User: One proline in a loop of my target, large ribosomal subunit protein bL9 from the Parcubacteria group, sits among the aromatic side chains of a 92-residue minibinder.

Target: MKVILLAAVPGVGEKFAVKDVKGGYARNYLFPKKLAIPATPAALRDLAQKRAAWRKREEELAKHLRDIARALEGREFVFPVRVNAAGKVFGSVTKEMILRAMRDARLFTKERVDINIPHPLKEVGTHTVEVILKKGITARVRVVLQPQS

Starting binder: GGGSPYAELVDEAETAEEVVNYLKRWMRFYGVAEHIIESLEKLVKETGDLRRYAEEAKRKVLIYIDEDDPLWELVEEIFARVFRRVDELLGQ

How are variants of this binder compared?

Model: Each is built on the best design so far, the incumbent, and compared with it. All structures and binding effects are computed, not measured.

User: Is the L43V variant worse at binding than the starting design?

Model: No, it is predicted to be equivalent. Leucine and the smaller valine both rest against target Pro118 from helix 3. The binder keeps Leu43.

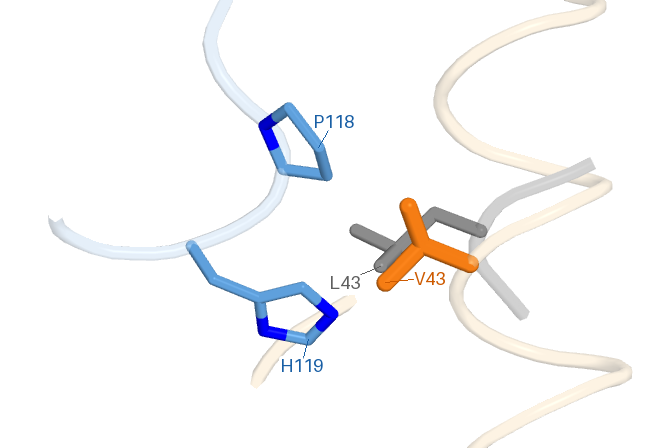
L43V beside target Pro118 and His119, with the old side chain gray, the new one orange and target residues blue. Throughout, dashed lines are the polar contacts of just the one model drawn; a bond that most other predictions lack is treated as absent in the text.

User: Would W72Y bind more weakly or more strongly?

Model: Probably neither; the predictions are roughly equal. Binder Trp72 in helix 5 lies against target Arg112, which tyrosine only grazes. That contact seems to matter little, and Trp72 stays.

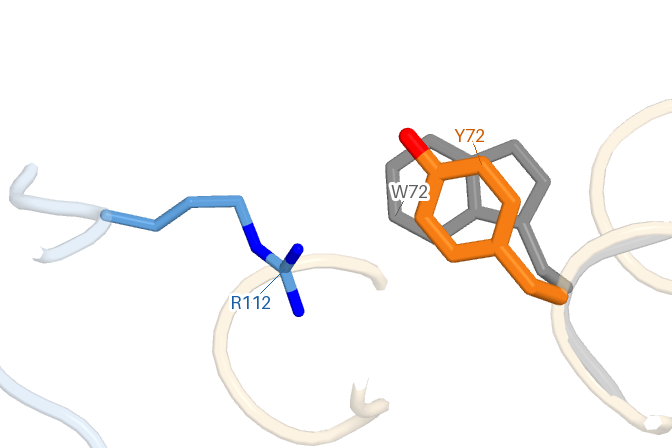
W72Y beside target Arg112.

User: Would W26M, R52Y and E56W together be a step backward?

Model: No, the prediction is more like standing still, so none is kept. Binder Met26 still meets target Pro10, and Tyr52 preserves a hydrogen bond to the target's Pro118 backbone. Binder Trp56 gives up a salt bridge to target Lys95, perhaps offset by new hydrogen bonds elsewhere, to target Asn116 and Tyr29.

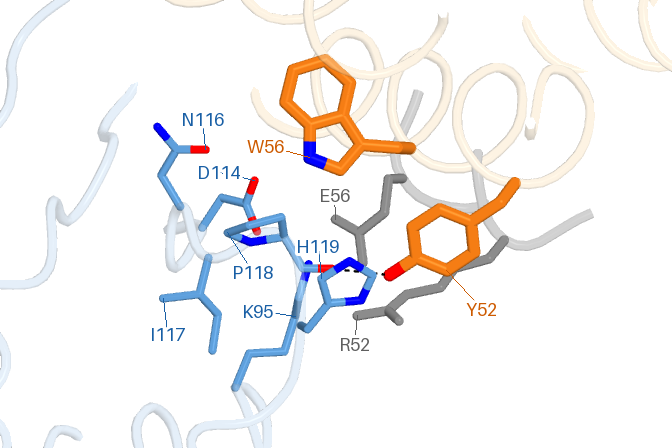
R52Y and E56W near target Lys95, Asp114, Asn116 and Pro118.

User: Choose one label for F29W: beneficial, detrimental or neutral.

Model: Neutral, as modelled. The larger ring in helix 2 still covers target Val9 and Pro10 but trades Ala8 for Gly13. The binder retains Phe29.

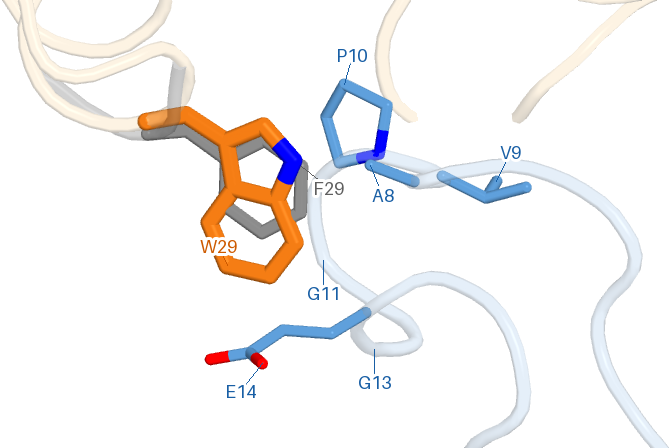
F29W beside target Ala8, Val9, Pro10 and Gly13.

User: In deciding what to keep, should I expect Y64N to bind worse?

Model: No, it is predicted to bind far better, and becomes the incumbent. Binder Tyr64, at the end of helix 4, leans on target Lys134 and Lys135, whereas asparagine hydrogen-bonds to the Lys135 backbone. Binder Ile63 also shifts from target Ile132 to Arg112 and Val113. A short polar side chain may let this helix end settle more snugly.

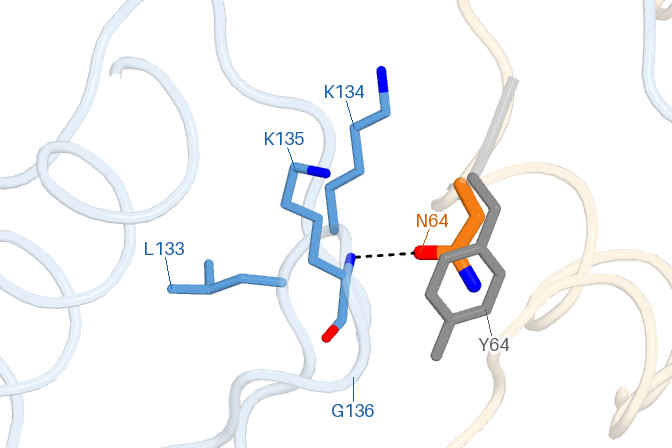
Y64N beside target Leu133, Lys134, Lys135 and Gly136.

User: Is the variant with S4F, I63Y and D66W worse than the incumbent?

Model: Yes, far worse in the prediction, and it is dropped. In the incumbent, Ser4 touches target Tyr29, Ile63 nestles against target Arg112 to Asp114 and Leu133, and Asp66 forms a salt bridge with target Lys134. The variant cannot be placed reliably on the target. Aromatic bulk may spoil the fit, but no single substitution can be blamed.

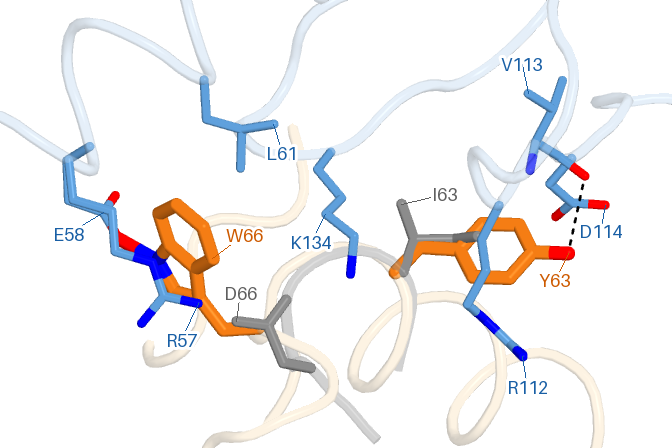
I63Y and D66W with target residues including Arg112, Asp114 and Lys134.

User: Would S4E weaken or strengthen binding?

Model: Probably neither, by the computed result. Binder Ser4, in the opening loop, touches target Tyr29, while glutamate finds no lasting partner. The contact looks dispensable, though serine stays.

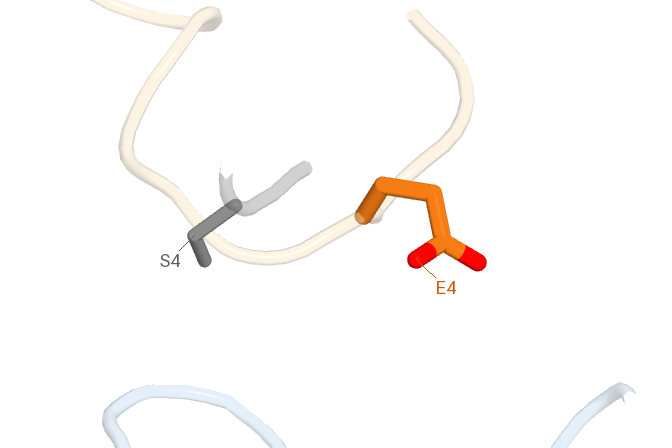
S4E, with the old binder laid onto the new pose.

User: Would L43W be a step backward?

Model: No, a predicted step forward, and it is carried on. Leucine reaches only target Pro118, while tryptophan's broad ring spans His119 too, which plausibly explains the gain. Along the same helix, binder His35 and Ile36 pick up target Thr138.

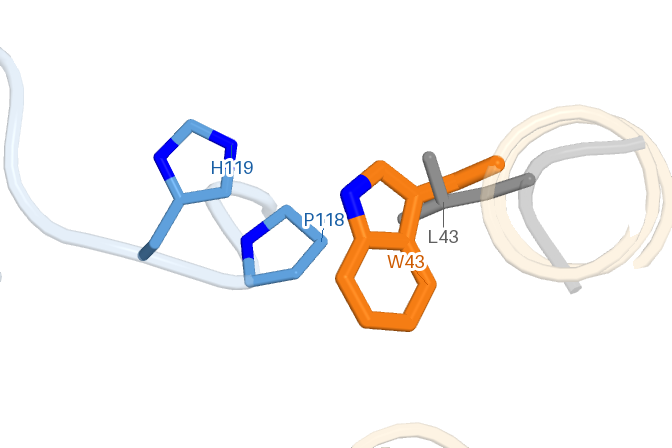
L43W beside target Pro118 and His119.

User: Is I63L beneficial, detrimental or neutral?

Model: Neutral in the prediction. Leucine keeps target Arg112, Val113 and Leu133, exchanging Asp114 and Lys134 for Ile132. Either aliphatic shape seems to fit, and the binder keeps Ile63.

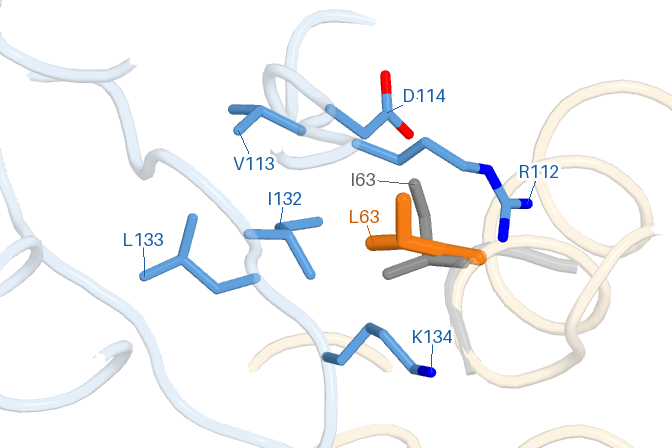
I63L among target Arg112 to Asp114 and Ile132 to Lys134.

User: Should I65V bind worse than the incumbent?

Model: No, it is expected to bind about the same, so the incumbent stands. This binder loop residue hydrogen-bonds to target Arg112 through its backbone, which valine also does.

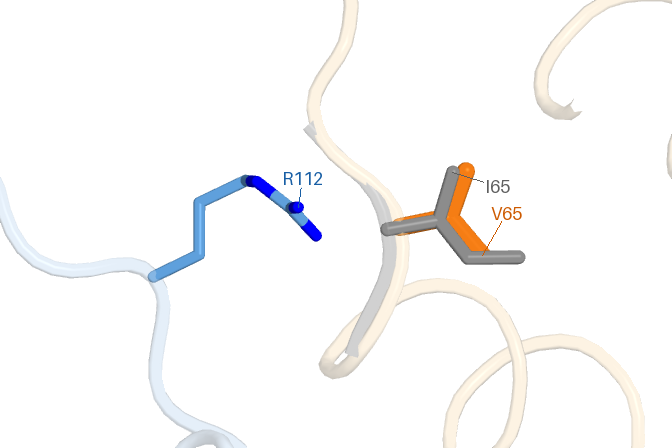
I65V beside target Arg112.

User: Is the variant with F29M, I36Y and D66T worse at binding?

Model: Yes, it is predicted to be far worse and is set aside. Binder Met29 holds target Pro10 but loses Ala8 and Val9, and Thr66 lacks the charge for the salt bridge to target Lys134. Binder Tyr36 gains a hydrogen bond to target Glu130, while binder His35 loses its bonds to Glu130 and Thr138. Any of these losses could contribute.

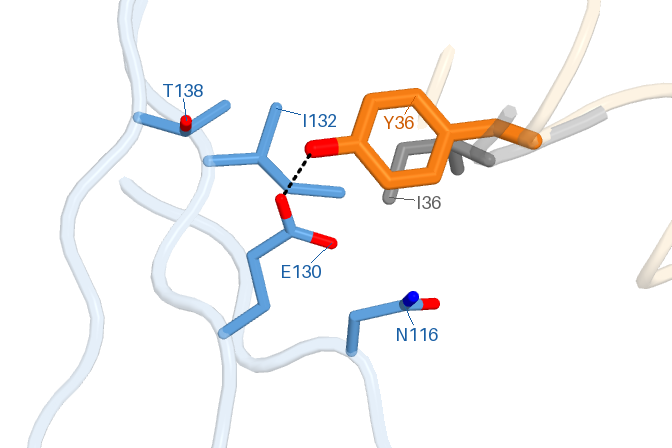
I36Y beside target Asn116, Glu130, Ile132 and Thr138.

User: Would I65Q make binding weaker or stronger?

Model: Weaker, the prediction says, so it is not kept. Glutamine loses the backbone hydrogen bond and only brushes target Arg112. Isoleucine and valine, both branched near the backbone, may hold the loop in a shape that suits that bond.

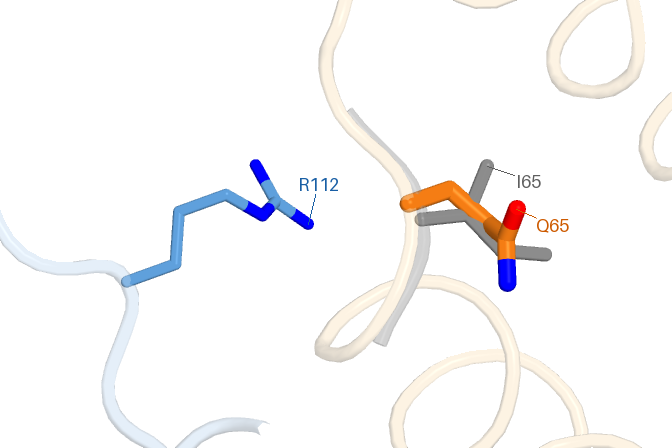
I65Q beside target Arg112.

User: Would L40Y set this binder back?

Model: Yes, predicted binding worsens, so leucine stays. Binder Leu40 in helix 3 hardly reaches target Asn116 and Pro118. Tyrosine makes fuller contact with Pro118, but binder His35 loses target Thr138, perhaps because the ring nudges the helix.

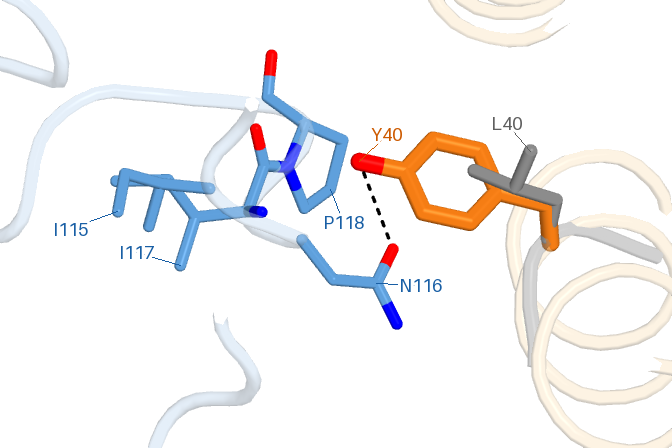
L40Y beside target Ile115 to Pro118.

User: Which label fits W26L, I65V and L71A together: beneficial, detrimental or neutral?

Model: Beneficial, as computed, and all three join the incumbent. Binder Leu26 keeps target Pro10, Val65 keeps its bond to target Arg112, and Ala71 in helix 5 largely withdraws from target Ala7 and Ala8. Binder Pro5, Phe29 and Tyr30 gain contacts with target Tyr25, Gly13 and Ala8, respectively. Smaller side chains may let their neighbours approach, but the credit cannot be assigned; I65V alone is neutral.

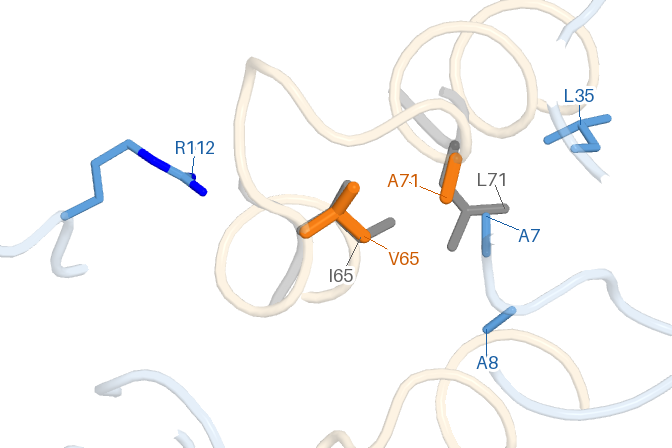
L71A and I65V with target Ala7, Ala8, Leu35 and Arg112.

User: Should I expect R59K to bind worse?

Model: No, the prediction is about the same, and arginine stays. Both side chains put a positive charge on helix 4 near target Lys95, so any repulsion presumably remains.

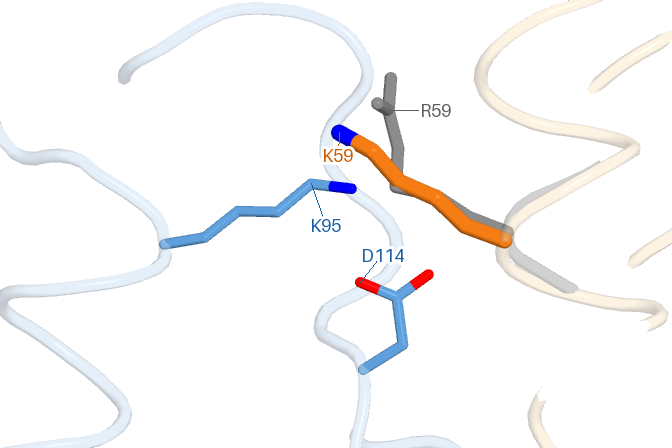
R59K near target Lys95 and Asp114.

User: Is the S39L variant worse than the incumbent?

Model: No, it is modelled as equivalent and is not adopted. Binder Ser39 in helix 3 hydrogen-bonds to target Asn116, whereas leucine lies against target Glu130. Binder Lys60 bonds to Asn116 instead, possibly compensating.

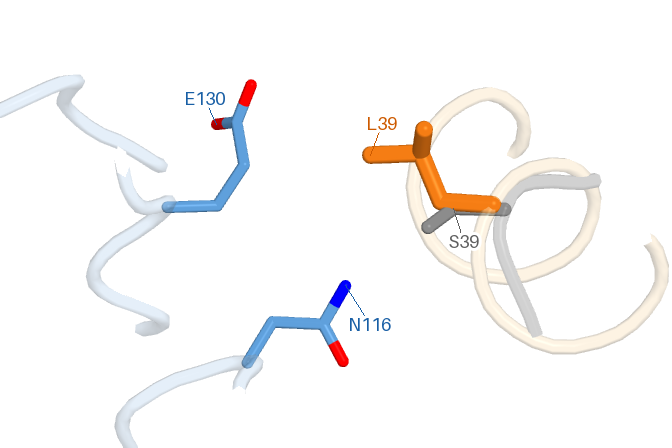
S39L beside target Asn116 and Glu130.

User: Would I36S bind more weakly or more strongly?

Model: Probably neither; predicted binding is roughly equal, and isoleucine stays. Binder Ile36 touches target Asn116, Glu130, Ile132 and Thr138. Serine replaces that packing with a hydrogen bond to Glu130, apparently a fair exchange.

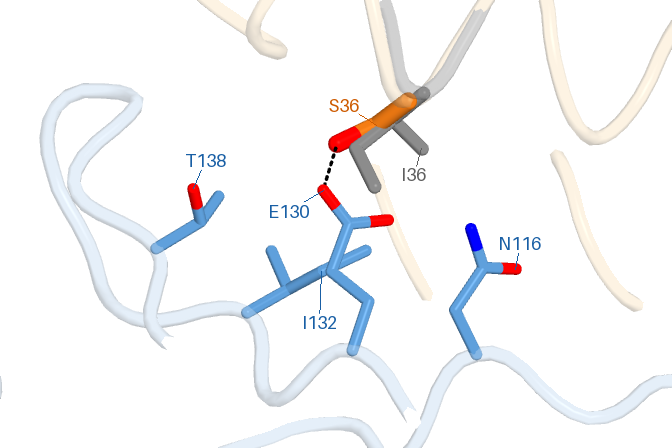
I36S beside target Asn116, Glu130, Ile132 and Thr138.

User: Would G1S, H35R and I63L be a step backward?

Model: No, a standstill in the prediction, leaving the incumbent in place. Binder position 1 has no stable partner either way. Arg35 in the binder forms a salt bridge with target Glu130 in place of histidine's hydrogen bond and still bonds to Thr138. Binder Leu63 again fits against target Arg112, Val113, Ile132 and Leu133.

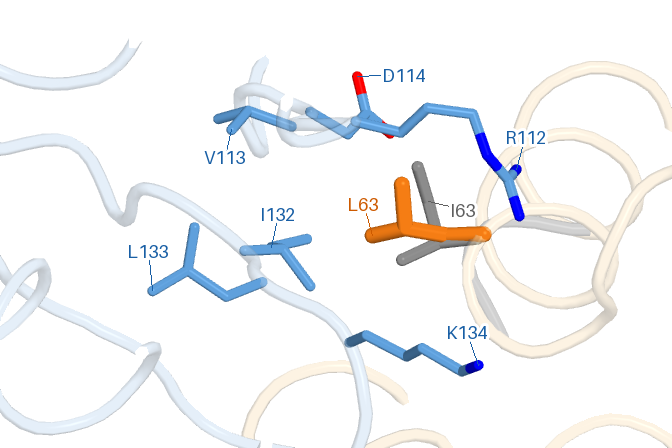
I63L with target residues including Arg112, Val113, Ile132 and Leu133.

User: Which design is best overall?

Model: The one carrying W26L, L43W, Y64N, I65V and L71A. Its interface is confidently modelled, and it is predicted to bind far better than the start.

Its sequence: GGGSPYAELVDEAETAEEVVNYLKRLMRFYGVAEHIIESLEKWVKETGDLRRYAEEAKRKVLINVDEDDPAWELVEEIFARVFRRVDELLGQ

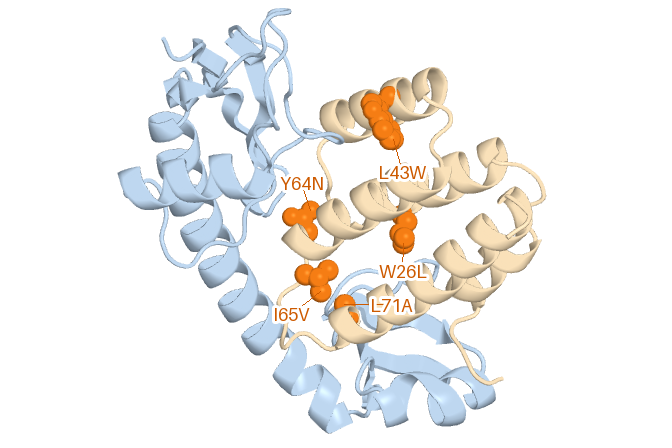
The final complex, with the target pale blue, the binder pale orange and side chains that differ from the start as orange spheres.

User: What does this target want from a binder?

Model: The predictions most clearly favor asparagine at binder position 64, bonding to the target's Lys135 backbone, and tryptophan at 43, covering target Pro118 and His119. Beside target Arg112, they favor isoleucine or leucine at 63 and isoleucine or valine at 65. Around target Ala7 to Pro10, the best design combines aromatics at 29 and 30 with smaller residues at 26 and 71. It also keeps a hydrogen-bond donor at 35 for target Glu130 and Thr138, and aspartate at 66 for target Lys134, though neither position is varied alone.

The predictions disfavor glutamine at 65, tyrosine at 40, aromatics at 4, 63 and 66 together, and the combination of F29M, I36Y and D66T.